# Antibody Fv substitutions against an Asgard HTH crp-type domain

The target is an HTH crp-type domain-containing protein from the Asgard group.

Target sequence: MTMIQELLLVNITKNCFSTYSSRLIFTLISKSDFCTRNELADWTGFSSITISRYVQEFGKASLIENAPGIVYLSDFGKKVFESLGDLFQKEIEIANNINYDL

Starting Fv, numbered sequentially along each chain: VH: EVQLQESGPGLVQPSQSLSITCTVSGFSLSDYSVHWVRQSPGKGLEWLGVIEDNGDLWYNAAFISRLSISKDNSKSQVFFKMNSLQTNDTAIYFCVRIQPGERGFGYWGQGTLVTVSA VL: DVLMTQTPLSLPVSLGDQASISCRSSQTFQTSNGTNLLEWYLQKPGQSPKLLIYKVSNRASGVPDRFSGSGSGTDFTLKISRVEAADLGVYYCFQVNKDTNTFGGGTKLEIK

The two are predicted to dock like this:
Amino acid sequence: MTMIQELLLVNITKNCFSTYSSRLIFTLISKSDFCTRNELADWTGFSSITISRYVQEFGKASLIENAPGIVYLSDFGKKVFESLGDLFQKEIEIANNINYDL
Amino acid sequence: EVQLQESGPGLVQPSQSLSITCTVSGFSLSDYSVHWVRQSPGKGLEWLGVIEDNGDLWYNAAFISRLSISKDNSKSQVFFKMNSLQTNDTAIYFCVRIQPGERGFGYWGQGTLVTVSA
Amino acid sequence: DVLMTQTPLSLPVSLGDQASISCRSSQTFQTSNGTNLLEWYLQKPGQSPKLLIYKVSNRASGVPDRFSGSGSGTDFTLKISRVEAADLGVYYCFQVNKDTNTFGGGTKLEIK
């Protein structure tokens, strides 16, 4: 990983993944393959407003694709999630315990 | 119980506009997107567009120049407007919601027939 | 735009026959994990469409195991191992991608 790539990941982390809520939402999008905003709200207990705000911010950073009615990681977002794997460890553990079939 | 119901004009003359209202119950429009689909003898099912829970809009490119979707969350209503109708716009128009888990279109309105005739 | 072409347009069968319906896309459509968001619907006369298959090969709740979906890339198939009267109607494939959603043109399954 080059110095420029490391600085990009630091900026993305600061701008997009600074809160527990942002990291959990991004992790759930990754682990579900694709999901709806309603599912994210149901899984986390976060408000629809909170979900929509973070999804919008992830979209602005090109971390997700907004398809009609669903969201999923972009190719770039997948690379970021893999590159920052240690950052998301706690959220991955939480996501593994969520009942996705509610 | 999740329900969607379309209300439309039935008969429309060419070049005029179509307005359809979808009234929903059993869920909040702030929580779910509503899609529009039509069915015609010539083309079968066609996806027309979606208004998302947060109000974001996506339109089928073939219709984007003449289609407008909006909603009023407090009234549980979604509004569909299509301009410049022609006879090949004759179809049954549906509002549709996804079903949880499988995320396919599991909840359909009964459909409203719109006939475009001179 | 992703165009979905179904063949055949009409498929006459006898009850108990195996039926096979093809859906072909004009280009690939996959999530970043390689998942095709491809669905199959059945519309019986006088009814709204019903979801049969999602994600290429997963049967929706309540769908009998005589329905199976398969495919990859641009080529997808729905098979019905033993056609029953309840299976008659029009079958549609449907795809979701980042740019658009598209139905296929439909395949009418009817009695020979």

All structures and binding outcomes here are computational predictions, and none comes from an assay.

## The target's Asp33–Glu39 segment and neighbouring surface

The first candidate, light-chain p.Thr31Ile in CDR-L1, is predicted to bind more weakly than the starting design. Thr31 hydrogen-bonds to target Asp33 and rests against target Tyr72, whereas the variant has no reliably modelled pose. Isoleucine keeps the branched shape but lacks the hydroxyl, so the missing hydrogen bond may be the cause.

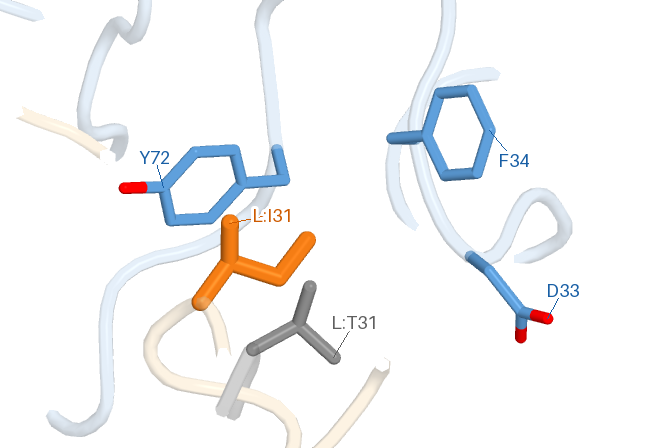
Light-chain p.Thr31Ile beside target Asp33, Phe34 and Tyr72, with the old side chain in gray, the new one in orange and target residues in blue. Only one of the repeated predictions is pictured each time, with dashes for its possible hydrogen bonds; the description keeps to bonds found in a majority of the models.

Light-chain p.Ser32Lys, at the next CDR-L1 position, is a predicted loss for binding. Ser32 hydrogen-bonds to the backbone of target Leu73, lies against target Asp75 and uses its own backbone to bond with target Lys78. The model cannot place the lysine variant with confidence. A long side chain may fit poorly where a small polar one sits so close to the target backbone.

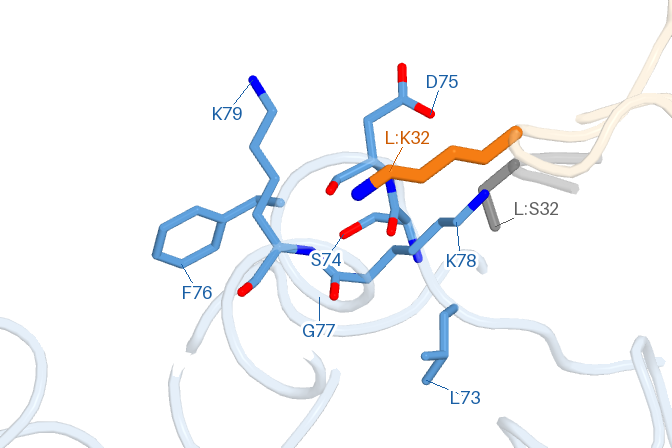
Light-chain p.Ser32Lys, overlaid on the earlier design's pose, with target Leu73 through Lys79.

According to the model, heavy-chain p.Arg103Ile in CDR-H3 likely diminishes binding. Arg103 forms a salt bridge with target Glu39, hydrogen-bonds to the backbone of target Phe34 and packs against both. Isoleucine has neither the charge nor the reach for these polar interactions, which plausibly explains why no dependable pose emerges.

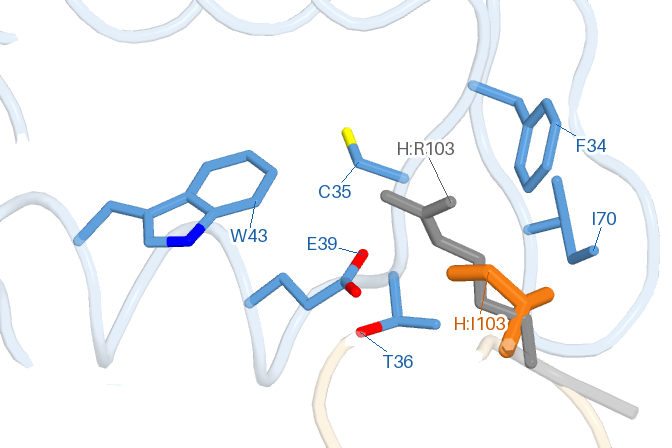
Heavy-chain p.Arg103Ile with nearby target residues including Phe34, Cys35 and Glu39.

The light-chain p.Val96Tyr variant in CDR-L3 is dropped, as it is predicted to bind worse. Val96 makes a nonpolar contact with Ile70 on a target strand. The variant's placement is uncertain, but a tyrosine ring may be too large for the space valine fills.

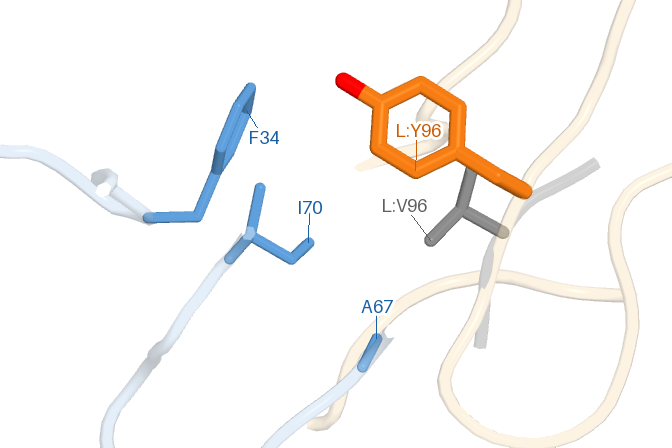
Light-chain p.Val96Tyr with target Phe34, Ala67 and Ile70.

Light-chain p.Leu37Ile in CDR-L1 is predicted to bind more strongly than the starting design, and this candidate becomes the current lead. Both leucine and isoleucine pack against target Phe34. The shifted branch point may suit the aromatic ring better, although the contacts themselves show no difference.

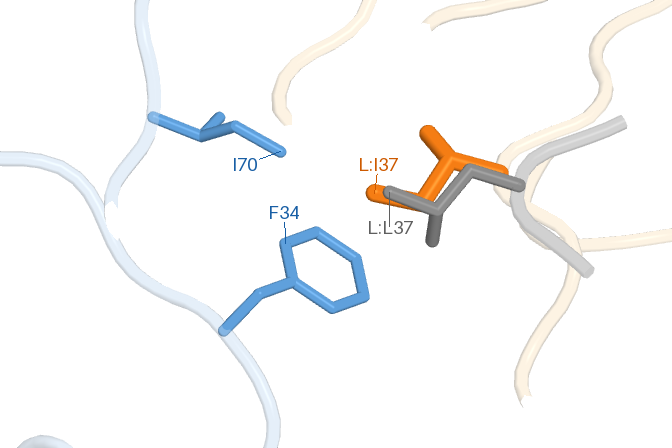
Light-chain p.Leu37Ile with target Phe34 and Ile70.

## Target Asn38 and the Pro68 loop

Heavy-chain p.Tyr32Phe in CDR-H1, combined with heavy-chain p.Trp58Met in CDR-H2, is a large predicted gain for binding, and both substitutions enter the current lead. Phe32 still lies against target Asn38 but gives up the tyrosine's hydrogen bond to it. Trp58 covers target Asn66, Ala67 and Pro68, while the slimmer Met58 touches only Pro68.

Elsewhere in the heavy chain, His35 gains contact with target Pro68, Pro100 meets target Glu39, and Ile98 moves from target Thr36 to Gly69. Reduced bulk may let the heavy chain settle more closely, but neither substitution can be credited alone.

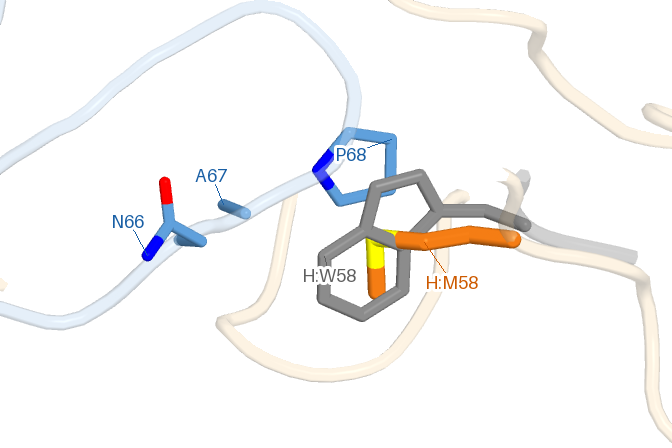
Heavy-chain p.Trp58Met with target Asn66, Ala67 and Pro68.

## The CDR-L1 and CDR-H3 contact sites

The model indicates that light-chain p.Ser32Asp likely diminishes binding by a wide margin. In the current lead, Ser32 retains its hydrogen bonds to target Leu73 and Lys78 and also packs against Lys78. The aspartate variant yields no trustworthy pose. A carboxylate cannot replace serine as a hydrogen-bond donor, and nearby target Asp75 may repel it.

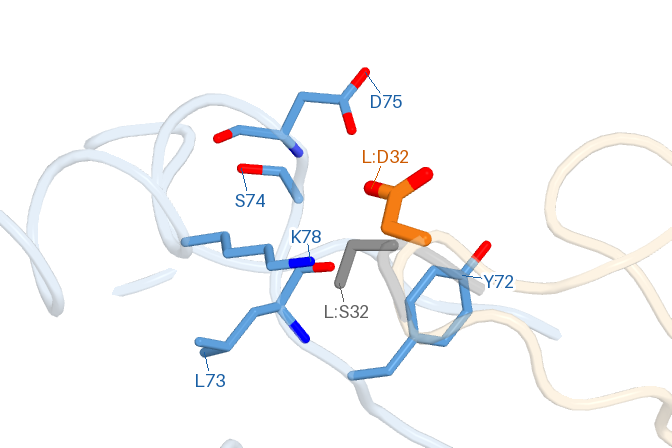
Light-chain p.Ser32Asp with target Tyr72 through Asp75 and Lys78.

The candidate pairing heavy-chain p.Gly101Trp in CDR-H3 with light-chain p.Thr31Asn is dropped, with far worse predicted binding. Asn31 preserves threonine's contacts with target Asp33 and Tyr72, and light-chain Thr35 adds packing against Asp33. Heavy-chain Trp101 reaches the target's C-terminal Asp101 and Leu102 but loses glycine's backbone hydrogen bond to target Glu39.

Heavy-chain Pro100 also leaves Glu39, and heavy-chain Arg103 loses its bond to the backbone of target Tyr100. This pattern suggests that tryptophan disturbs CDR-H3, although the two substitutions are not tested separately.

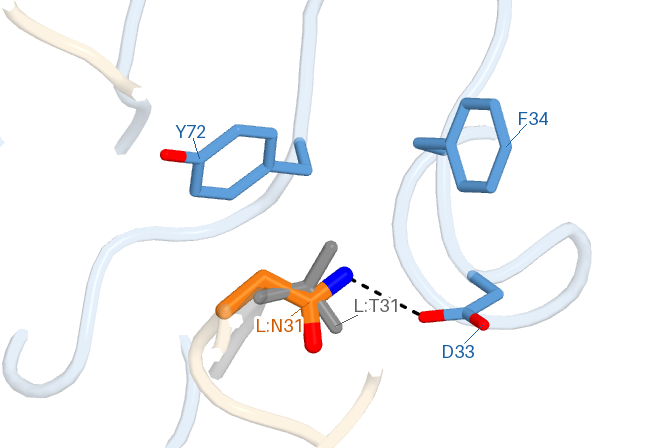
Light-chain p.Thr31Asn with target Asp33, Phe34 and Tyr72.

Against the current lead, light-chain p.Ser32Trp gives weaker predicted binding. Tryptophan spreads over target Ser30, Tyr72, Leu73 and Lys78 and hydrogen-bonds to the backbone of target Asp33. However, serine's bonds to Leu73 and Lys78 disappear, as does the bond from light-chain Asn33 to Lys78. The added surface apparently fails to compensate for this polar network.

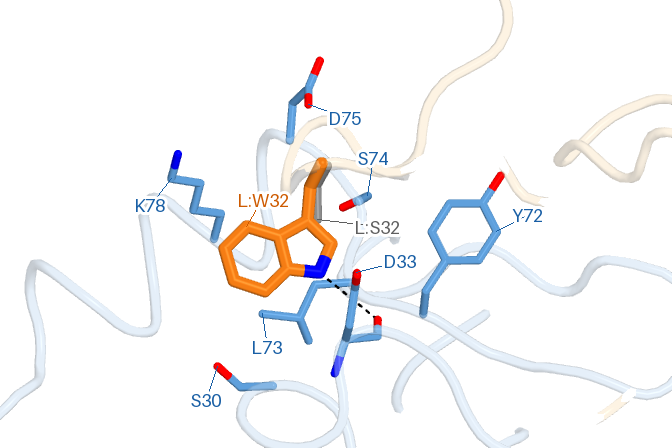
Light-chain p.Ser32Trp with target residues including Ser30, Asp33, Tyr72, Leu73 and Lys78.

## Around target Pro68, Asn38 and Asp33

Light-chain p.Asn101Thr in CDR-L3 is a predicted gain for binding and joins the current lead. Asn101 packs against target Pro68, which Thr101 only grazes, while heavy-chain Met58 gains contact with target Asn66. The benefit may be indirect, with the shorter side chain letting its neighbours fit around this loop.

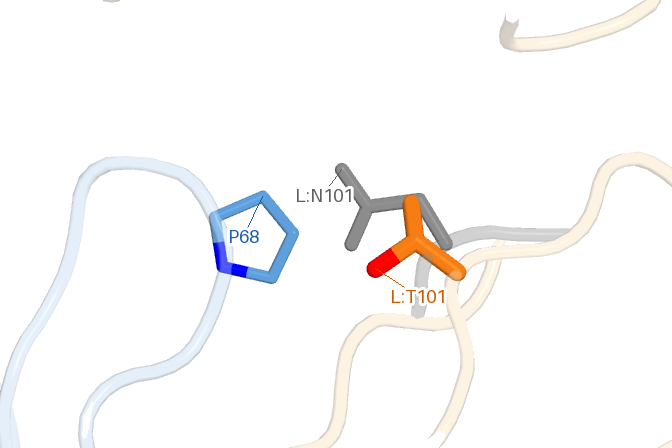
Light-chain p.Asn101Thr with target Pro68.

By the model's estimate, heavy-chain p.Phe32Val likely has little effect on binding, so the current lead keeps phenylalanine. Both side chains rest against target Asn38. A modest nonpolar group seems sufficient at this CDR-H1 position.

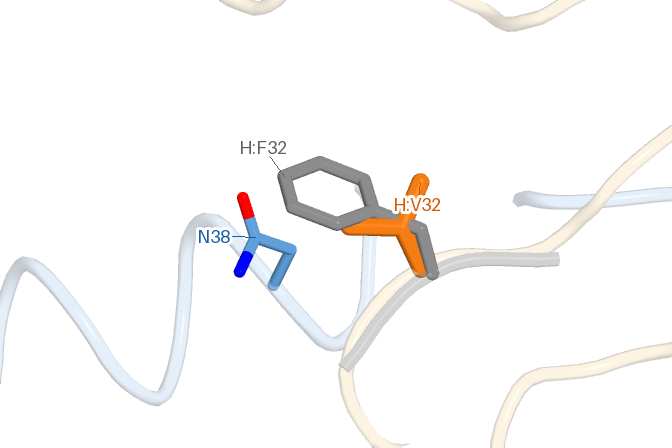
Heavy-chain p.Phe32Val with target Asn38.

The variant carrying heavy-chain p.Pro100Leu in CDR-H3 and light-chain p.Thr35Asp in CDR-L1 is rejected, since it is predicted to bind far worse. Thr35 hydrogen-bonds to target Asp33, whereas Asp35 presses a like charge against it. Leu100 contacts target Asn38 in place of proline's partner Glu39, and heavy-chain Gly101 loses its backbone bond to Glu39.

Heavy-chain Ile98 returns from target Gly69 to Thr36, and light-chain Asn33 leaves target Asp33. A new salt bridge from light-chain Lys55 to Asp33 and packing of light-chain Ile37 on target Ile70 do not rescue the candidate. Charge repulsion and a loosened CDR-H3 are both plausible causes.

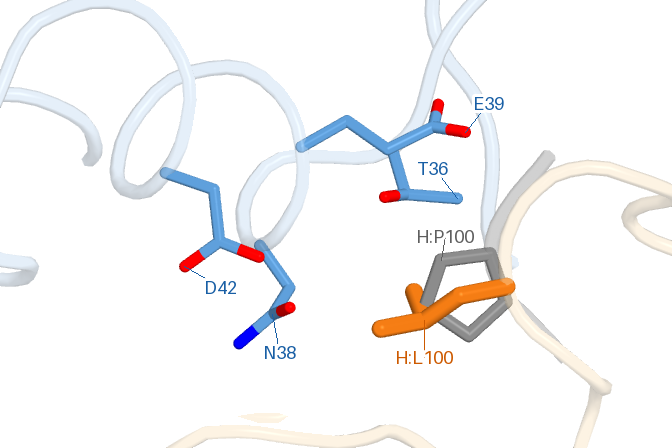
Heavy-chain p.Pro100Leu with target Thr36, Asn38, Glu39 and Asp42.

## Target Gly69, the Tyr72–Lys78 stretch and Glu39

Compared with the current lead, heavy-chain p.Ile98Thr in CDR-H3 together with light-chain p.Thr31Pro gives far weaker predicted binding. Ile98 lies against target Gly69, and Thr31 engages target Asp33 and Tyr72. The variant cannot be placed reliably. Threonine reduces the nonpolar surface at position 98, while proline removes the hydroxyl at position 31 and constrains the backbone, so either could contribute.

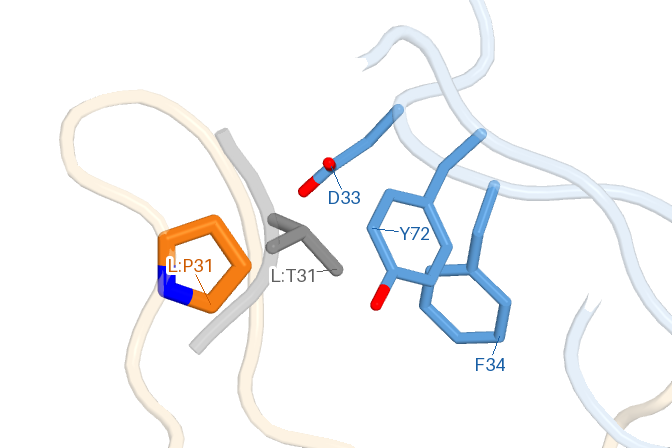
Light-chain p.Thr31Pro, overlaid on the earlier design's pose, with target Asp33, Phe34 and Tyr72.

Light-chain p.Thr31Ser with light-chain p.Ser32Pro is a predicted loss for binding. Ser31 keeps the hydrogen bond to target Asp33 but, lacking threonine's methyl group, no longer touches target Tyr72. Pro32 packs along target Tyr72 through Asp75 and against Lys78, keeping the backbone bond to Lys78 but losing the bond to Leu73.

Light-chain Ile37 picks up Tyr72, and light-chain Asn33 loses contact with target Asp33. Broader packing again seems a poor exchange for the Ser32 hydroxyl, though the substitution at position 31 may share responsibility.

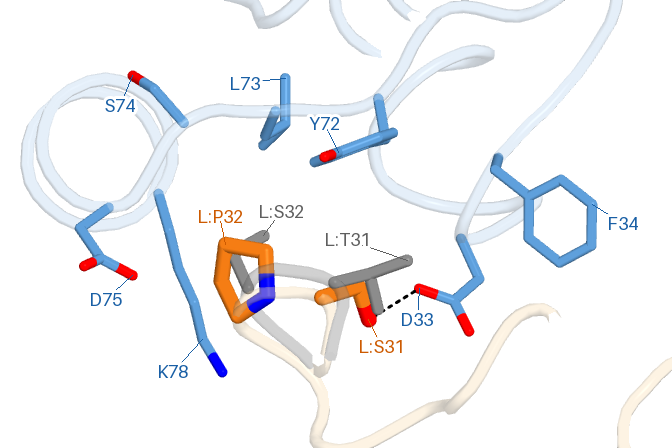
Light-chain p.Thr31Ser and p.Ser32Pro with target residues including Asp33, Tyr72, Leu73 and Lys78.

The model suggests that heavy-chain p.Ser33Arg in CDR-H1 with heavy-chain p.Gly101Asp in CDR-H3 likely diminishes binding sharply. Ser33 only brushes target Gly69, and the Gly101 backbone bonds to target Glu39. No credible pose is obtained for the variant. Arginine may crowd the Gly69 loop, and any added side chain at position 101 may disturb CDR-H3, particularly an acidic one near Glu39. The two effects cannot be separated.

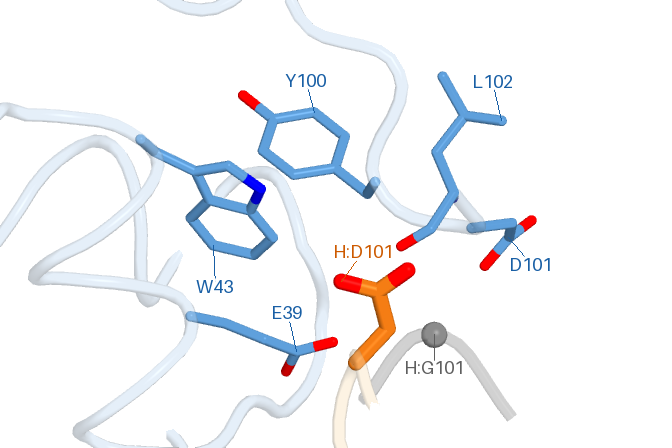
Heavy-chain p.Gly101Asp, overlaid on the earlier design's pose, with target residues including Glu39, Trp43 and Asp101.

## The final design and the target's preferences

The best design carries heavy-chain p.Tyr32Phe and p.Trp58Met with light-chain p.Leu37Ile and p.Asn101Thr. It is predicted to bind far better than the starting Fv, and its interface is modelled with confidence.

Final sequence: VH: EVQLQESGPGLVQPSQSLSITCTVSGFSLSDFSVHWVRQSPGKGLEWLGVIEDNGDLMYNAAFISRLSISKDNSKSQVFFKMNSLQTNDTAIYFCVRIQPGERGFGYWGQGTLVTVSA VL: DVLMTQTPLSLPVSLGDQASISCRSSQTFQTSNGTNILEWYLQKPGQSPKLLIYKVSNRASGVPDRFSGSGSGTDFTLKISRVEAADLGVYYCFQVNKDTTTFGGGTKLEIK

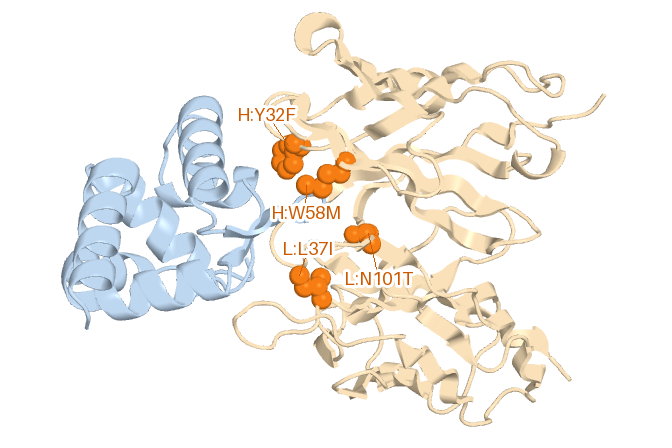
The final complex, with the target in pale blue, the binder in pale orange and side chains that differ from the start as orange spheres.

The predictions favor keeping the polar anchors. Heavy-chain Arg103 supplies a long, positive side chain for target Glu39 and the Phe34 backbone, supported by heavy-chain Pro100 and Gly101. Light-chain Thr31 and Thr35 offer hydroxyls to target Asp33. Light-chain Ser32 bonds to target Leu73 and Lys78, and every replacement tried there fares worse. Heavy-chain Glu52 pairs with target Arg37, and heavy-chain Asp31 bonds to target Ser48, although neither is varied.

For packing, the predictions favor moderately sized side chains: light-chain Ile37 on target Phe34, light-chain Val96 on target Ile70, and heavy-chain Met58 with light-chain Thr101 around target Pro68. Either phenylalanine or valine serves at heavy-chain position 32 against target Asn38.

They disfavor bulk at light-chain positions 32 and 96, and extra packing gained at the expense of these anchors. Acidic residues near target Asp33, Glu39 or Asp75 and side chains at heavy-chain position 101 also look unfavorable, though much of that evidence comes from paired substitutions.